Mutating a minibinder against a tetracycline repressor-like domain

The target, a tetracycline repressor-like C-terminal domain from Amycolatopsis: MPDSGTLRDDLLAYATSLAKYLTSPAGNALDRTLASAGDDPITQQLRDQYWDARYAQPGQIAAWAVKRGELPEATDPRFVLELLVAPPHFRIVLTREPLDPDLPARIVDALLHGLLPAADGPPRSRLS

The starting binder, 87 residues long: MEESEEEDLEELAELAKAAAKGDDDAAEAGIEFAERLAKSSDNPADVVAVFYAIVYYLGEDDDDPEFSPFVKKDKQFFKDQYDEAAQ

The predicted pose of the binder on its target:
């Protein structure tokens, strides 16, 4: 693995900044209004263009990490992006909860390491 | 139609200004009003103007360096969309 702090730090910085923006008056109002706006083709195209513009940077972070070998070659950068950004939007737009300040780190660590106990070989990782 | 449209955007702007000063009731009322305007409008420039007003009035005074680039990018995005739709 390359410097383990570089990819994690980039993802964490972005998710932390996004979470703060989504709880700010501007970010909160924008996202809630985009979610409830109409489904006519003009509004749908505006919504699609907006999301493409907002998430281009984190998509590049993941894509570059794959190219540098920091993530497995089979990794889908779009899916990494979705896993990173969907939980803050869920909490702010759908459930309208105060943002847990630990949420960005929990997302990133789950994304990079999974939730199951680490295995260093099948037999030894199951001793607990 | 033009006067009604202008009055709605002015009302949204006043709610957004109050919300920017910490009025939580104005913030919720503004979101509800913006949702109604964006859902009901059949004019592309008016739909974009709702979103532009949101980011313009609510984001201008944010000093937090972690998310102020989001505000600047969103302001520029909706300004560009408005200019294209209003031509």

The site is mostly helical. On the target, Leu30, Leu34, Ile42 and Leu46 offer nonpolar surface, Tyr21 and Tyr50 offer rings and hydroxyls, and Arg32 and Arg54 add positive charge. The binder meets it with helices 2, 3 and 4. All structures and outcomes here are computed predictions, untested by experiment.

Each design mutates the best so far, called the reference. Mutated residues are always the binder's.

We begin with isoleucine in place of Ala27, which has no steady target contact, and leucine in place of Pro44, which rests against the target's Ile42. The predicted interaction loses strength against the reference. Leu44 still meets Ile42 and Ile27 only grazes the target's Arg32, so the contacts give no explanation.

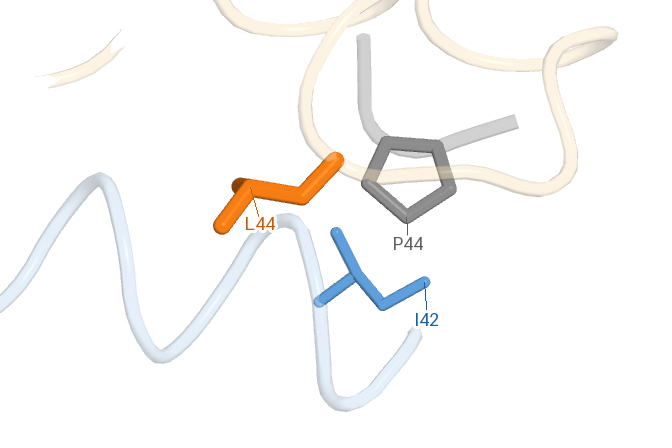
Leucine in place of Pro44 near Ile42, with the old side chain gray, the new one orange and target residues blue. Throughout, dashed lines are the polar contacts of just the one model drawn; the text goes by what most predictions agree on, which may be fewer bonds.

Next come aspartate in place of Glu28, which forms a salt bridge with the target's Arg32, and aspartate in place of Glu66, which makes no steady contact. Relative to the reference, this is predicted to be a poorer binder. Asp66 stays clear, while Asp28 loses the bridge. Aspartate may be too short to reach, though neither mutation is isolated.

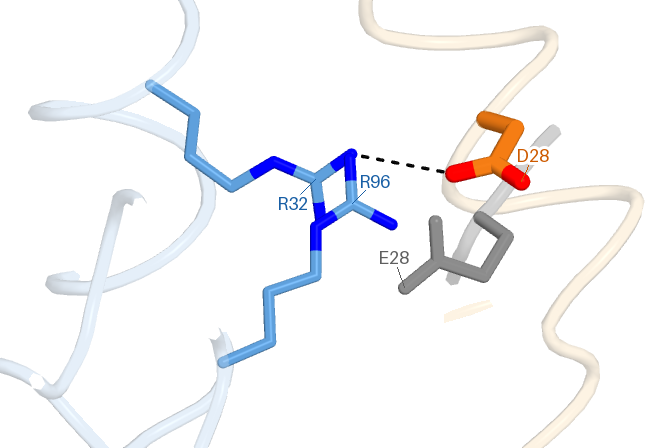
Aspartate in place of Glu28, with target Arg32 and Arg96.

Now isoleucine goes in place of Ala27 alone, at that noncontacting spot on helix 2. The computed outcome for target engagement is a loss. Ile27 finds no lasting partner, so its branched bulk may instead disturb the binder's own packing. This mutation could account for the first design's result.

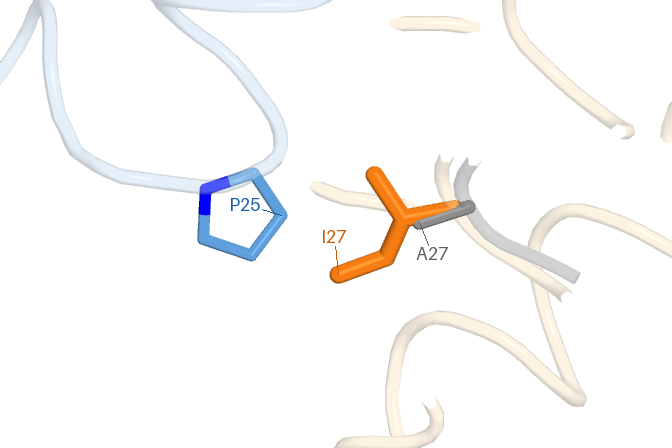
Isoleucine in place of Ala27, with target Pro25.

The next design has glutamate in place of Asp62, a loop residue off the interface. In the modelled complex it binds about as favorably as the reference. Glu62 keeps the charge and also stays off the target, so the extra length probably matters little.

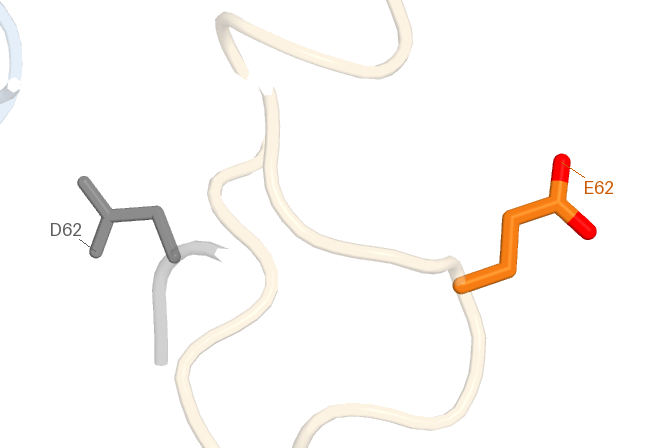
Glutamate in place of Asp62, with the old binder laid onto the new pose and no target residue close enough to draw.

On helix 3 we try tyrosine in place of Phe51, whose ring sits among the target's Leu30, Thr33, Leu34 and Leu46. The variant shows much poorer predicted binding. Tyr51 keeps those neighbors, but the binder's Glu35 loses the target's Ser36. The likely cost is fitting a hydroxyl into a snug, largely nonpolar pocket.

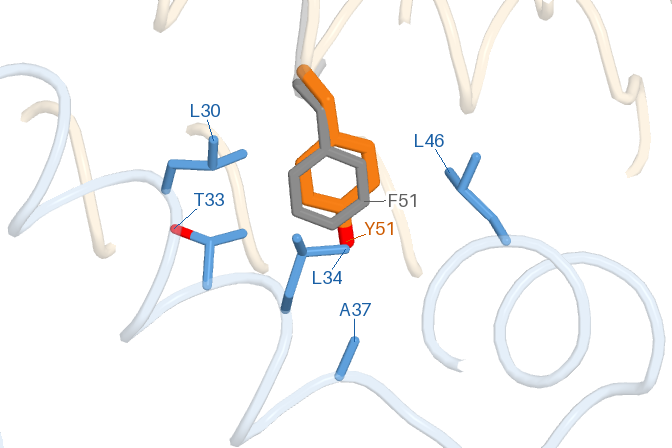
Tyrosine in place of Phe51, with target Leu30, Thr33, Leu34, Ala37 and Leu46.

Then comes leucine in place of Glu35, which lies against the target's Ser36, with threonine in place of Phe67, which has no steady contact. The modelled interaction gains strength, and this becomes the reference. Leu35 spreads across the target's Thr33, Ser36 and Ala37, while Thr67 has no partner. A nonpolar side chain plausibly suits that uncharged patch, but either mutation could be responsible.

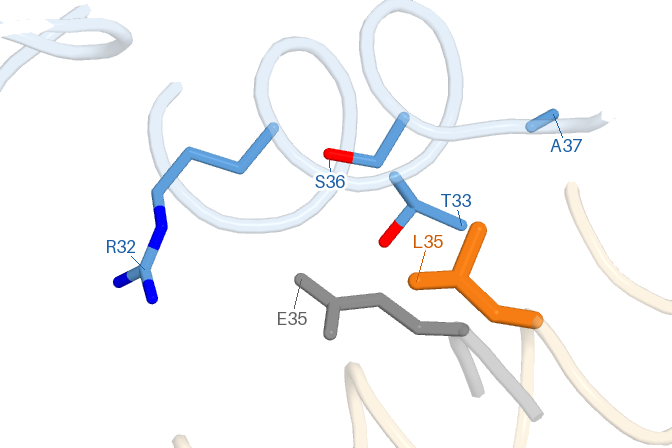
Leucine in place of Glu35, with target Arg32, Thr33, Ser36 and Ala37.

Glycine in place of Ile31 alters a contact with the target's Ala29 and Arg32, and leucine in place of Phe77 alters one with its Leu46, Gln49, Tyr50 and Ala53. Together they make a far poorer binder in the prediction. Gly31 touches nothing steadily and Leu77 retains only Tyr50. The binder's Leu35 also loses Thr33 and Ala37, and its Asp74 loses a hydrogen bond to Tyr50. Shrinking both side chains probably loosens the whole interface.

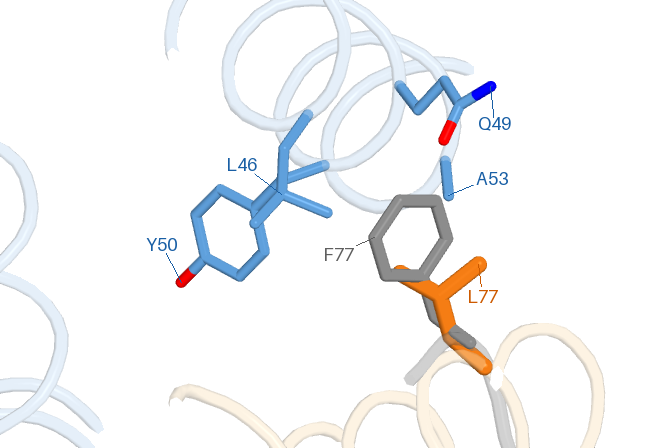
Leucine in place of Phe77, with target Leu46, Gln49, Tyr50 and Ala53.

On helix 4, glutamate goes in place of Lys73, which just brushes the target's Gln57. The predicted effect on engagement is a large loss. Glu73 only skims the target's Arg54, without a salt bridge. These contacts explain little, though reversing the charge beside the binder's Asp74 may be unfavorable.

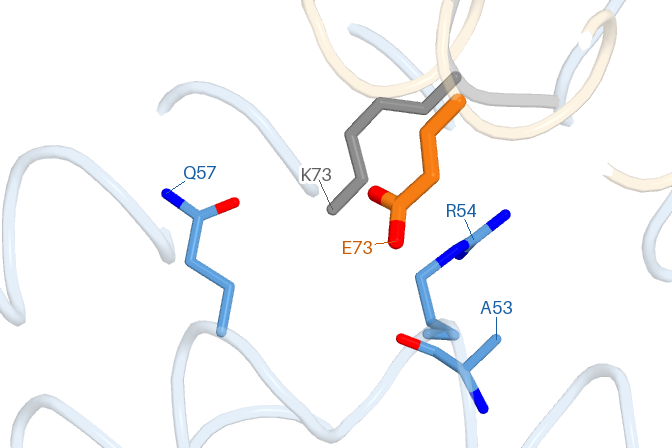
Glutamate in place of Lys73, with target Ala53, Arg54 and Gln57.

Nearby we put alanine in place of Val71, which leans on the target's Tyr21. In the computed complex, this binds far less favorably than the reference. Ala71 still touches Tyr21. Elsewhere the binder's Lys73 settles against Gln57 and its Val47 leaves Ile42. Alanine presumably covers the ring less well, and the pose may shift in response.

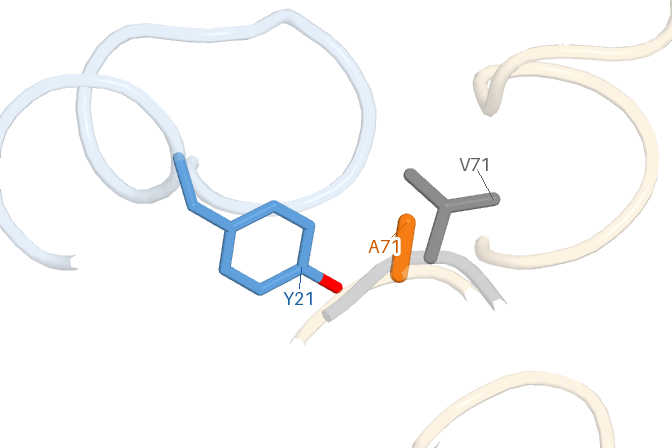
Alanine in place of Val71, with target Tyr21.

The following design has valine in place of Leu58, which contacts the target's Pro25 and Ala26. It shows poorer modelled binding. Val58 keeps both partners, so the cause may be a looser fit or valine's weaker preference for a helix.

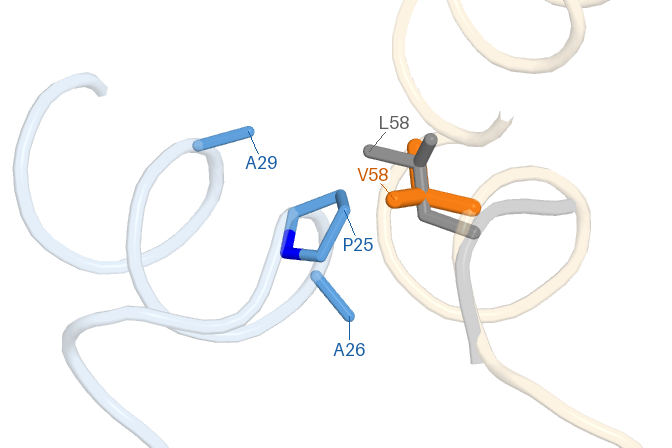
Valine in place of Leu58, with target Pro25, Ala26 and Ala29.

Back on helix 2, we pair glutamine in place of Leu35, which covers the target's Thr33, Ser36 and Ala37, with histidine in place of Lys39, which has no steady partner. The predicted interaction is weaker than the reference's. Gln35 hydrogen-bonds to the target's Arg32 backbone but gives up Ala37, and His39 skims its Gly38 and Asp40. The binder's Phe70 also loses Arg54. This fits a nonpolar preference at position 35 without proving it.

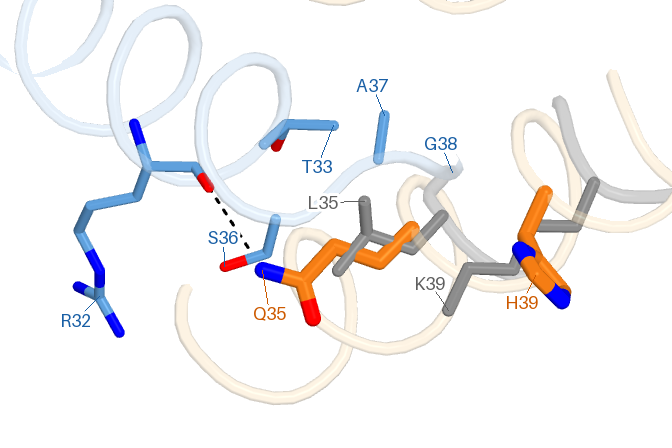
Glutamine in place of Leu35 and histidine in place of Lys39, with target Arg32, Thr33, Ser36, Ala37 and Gly38.

Next are glycine in place of Ala38 and histidine in place of the loop residue Asn43, which lightly touch the target's Thr43 and Ile42, respectively. Relative to the reference, the binder is expected to be much poorer. Both contacts vanish, the binder's Glu28 and Ile31 lose Arg32, and its Leu35 loses Ala37. Helix 2 seems to be unsettled, whether by the flexible glycine or the altered loop.

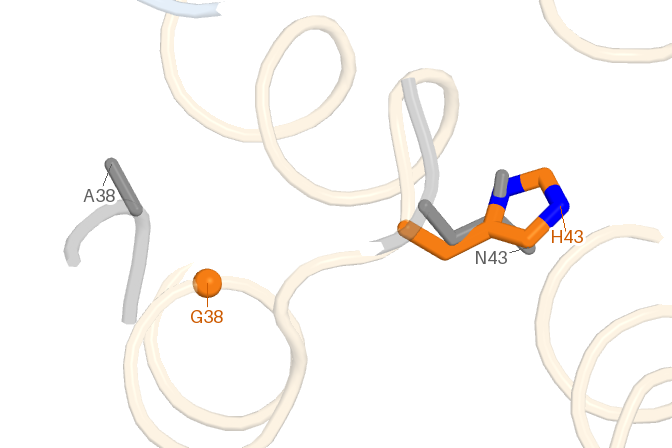
Glycine in place of Ala38 and histidine in place of Asn43, with no target residue close enough to draw.

Leucine in place of Pro44, against the target's Ile42, now returns on its own. The computed outcome is essentially no change, and the reference stays. Leu44 keeps the contact, suggesting that either nonpolar side chain serves.

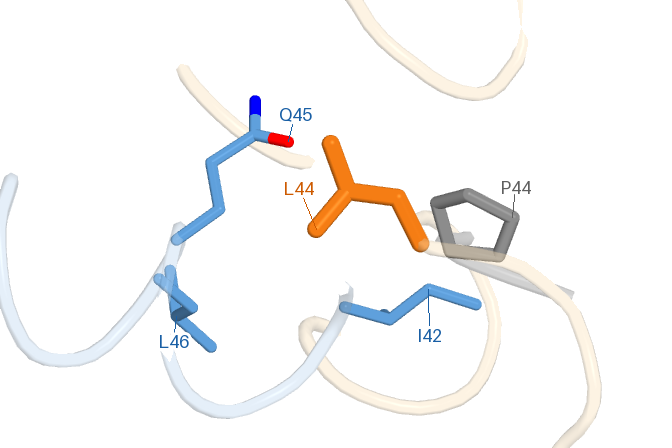
Leucine in place of Pro44, with target Ile42, Gln45 and Leu46.

We then combine methionine in place of Lys73, at the edge of the target's Gln57, with valine in place of Phe78, which nestles against its Leu30, Leu46 and Tyr50. The modelled complex is far less favorable than the reference's. Met73 lies along the target's Arg54, but Val78 reaches nothing steadily, and other contacts rearrange, with the binder's Phe51 losing Leu46. A cavity left by the ring is a likely cause, though losing the lysine may also count.

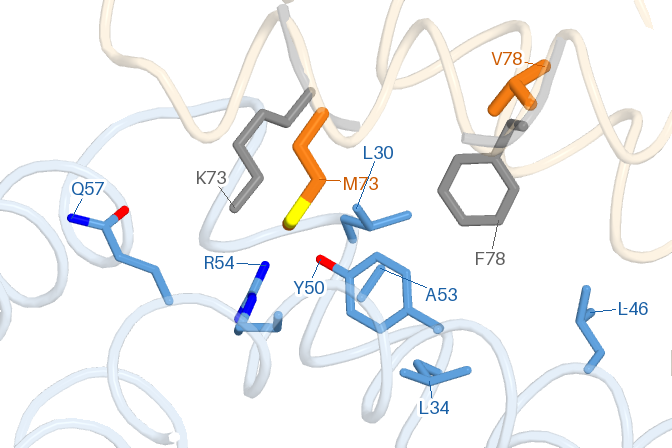
Valine in place of Phe78 and methionine in place of Lys73, with target Leu30, Leu34, Leu46, Tyr50, Ala53, Arg54 and Gln57.

Another design puts histidine in place of Phe51, amid the target's Leu30, Thr33, Leu34 and Leu46. It shows much poorer predicted binding. His51 hydrogen-bonds to Thr33 and the Leu34 backbone but loses Leu46, and the binder's Leu35 shifts from Ser36 and Ala37 toward Arg32. Even with new polar contacts here and elsewhere, a polar ring appears ill suited to this pocket.

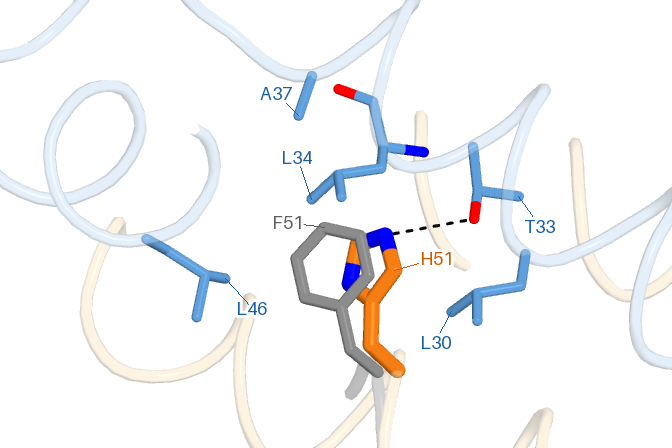
Histidine in place of Phe51, with target Leu30, Thr33, Leu34, Ala37 and Leu46.

On helix 4, serine goes in place of Pro69, which grazes the target's Ser17. The computed interaction gains strength, and this design becomes the reference. Ser69 makes no steady contact itself, but the binder's Glu66 now meets the target's Lys20, and Thr67 meets Lys20 and Tyr21. Meanwhile the binder's Val55 loses Leu30 and its Phe70 loses Arg54. Removing the proline probably lets this end of the helix settle against the target.

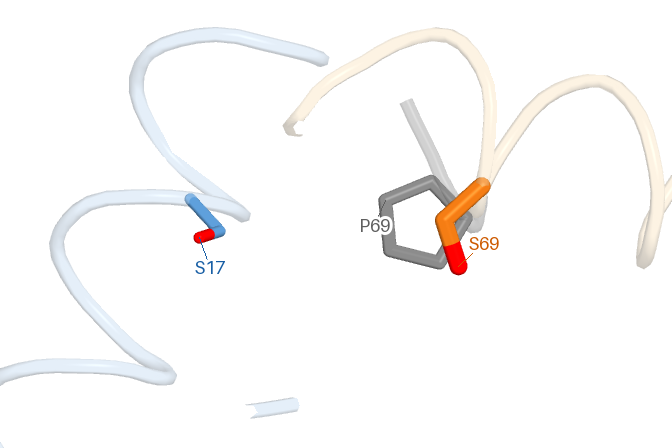
Serine in place of Pro69, with target Ser17.

Now we try leucine in place of Phe51, in the target's pocket of Leu30, Thr33, Leu34 and Leu46, with isoleucine in place of Val71, against its Tyr21. The pair is predicted to make a far poorer binder than the reference. Ile71 keeps Tyr21, but Leu51 falls short of Leu46, as does the binder's Phe78. Being nonpolar may not suffice at position 51, although Ile71 could share the blame.

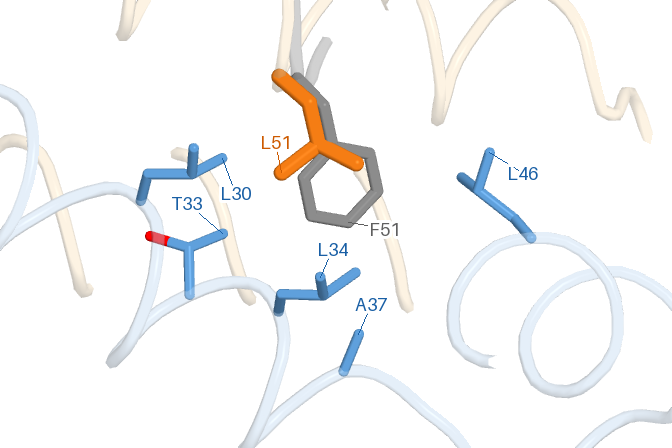
Leucine in place of Phe51, with target Leu30, Thr33, Leu34, Ala37 and Leu46.

Then come phenylalanine in place of Ile31, which touches the target's Ala29 and Arg32, and aspartate in place of Glu66, which now contacts its Ser17 and forms a salt bridge with Lys20. The predicted result for engagement is a loss. Phe31 trades Ala29 for Thr33. Asp66 keeps the bridge and hydrogen-bonds to Ser17, but the binder's Thr67 loses Lys20. With other contacts gained too, the cause is unclear, and either side chain may fit less well.

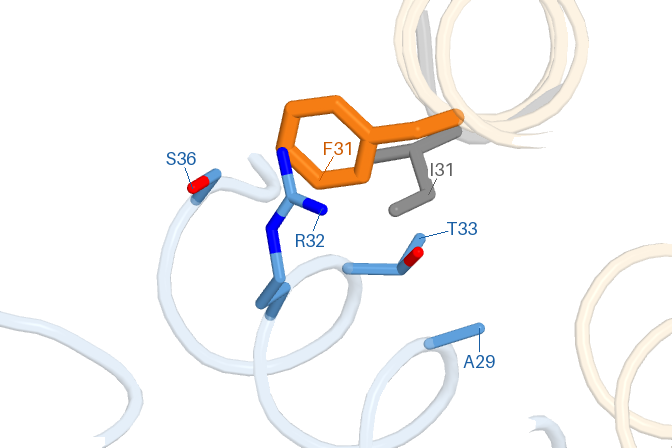
Phenylalanine in place of Ile31, with target Ala29, Arg32, Thr33 and Ser36.

The best design overall carries Leu35, Thr67 and Ser69. It is predicted to bind better than the start, with a confidently modelled interface.

Its sequence is: MEESEEEDLEELAELAKAAAKGDDDAAEAGIEFALRLAKSSDNPADVVAVFYAIVYYLGEDDDDPETSSFVKKDKQFFKDQYDEAAQ

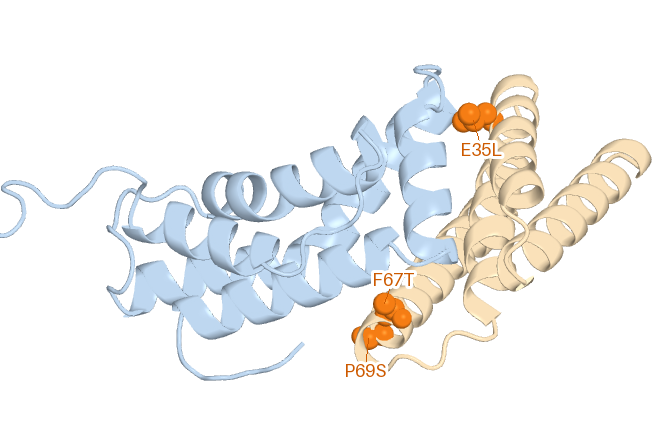
The whole final complex, target pale blue and binder pale orange, with side chains that differ from the start as orange spheres.

For this target, the predictions favor a nonpolar center with closely matched shapes. The binder's Phe51 has the clearest case, since tyrosine and histidine each cost a great deal. Phe77 and Phe78 cover the target's Leu46 and Tyr50, though they were changed only alongside other residues. Valine is preferred to alanine at binder position 71, and leucine to valine at 58. Paired mutations also point to Ile31 and Leu35.

Around that center, the models favor keeping the binder's Glu28 against the target's Arg32, Glu66 against Lys20, and Lys73, which ends up hydrogen-bonded to Gln57. The binder's Phe70, beside the target's Tyr21, and Asp74, linking Tyr21, Tyr50 and Arg54, look central but were never mutated. Positions 44 and 62 tolerate the changes tried. The predictions argue against proline at 69, isoleucine at 27, glutamate at 73 and, less certainly, glycine in helix 2, and against trading nonpolar fit for extra hydrogen bonds.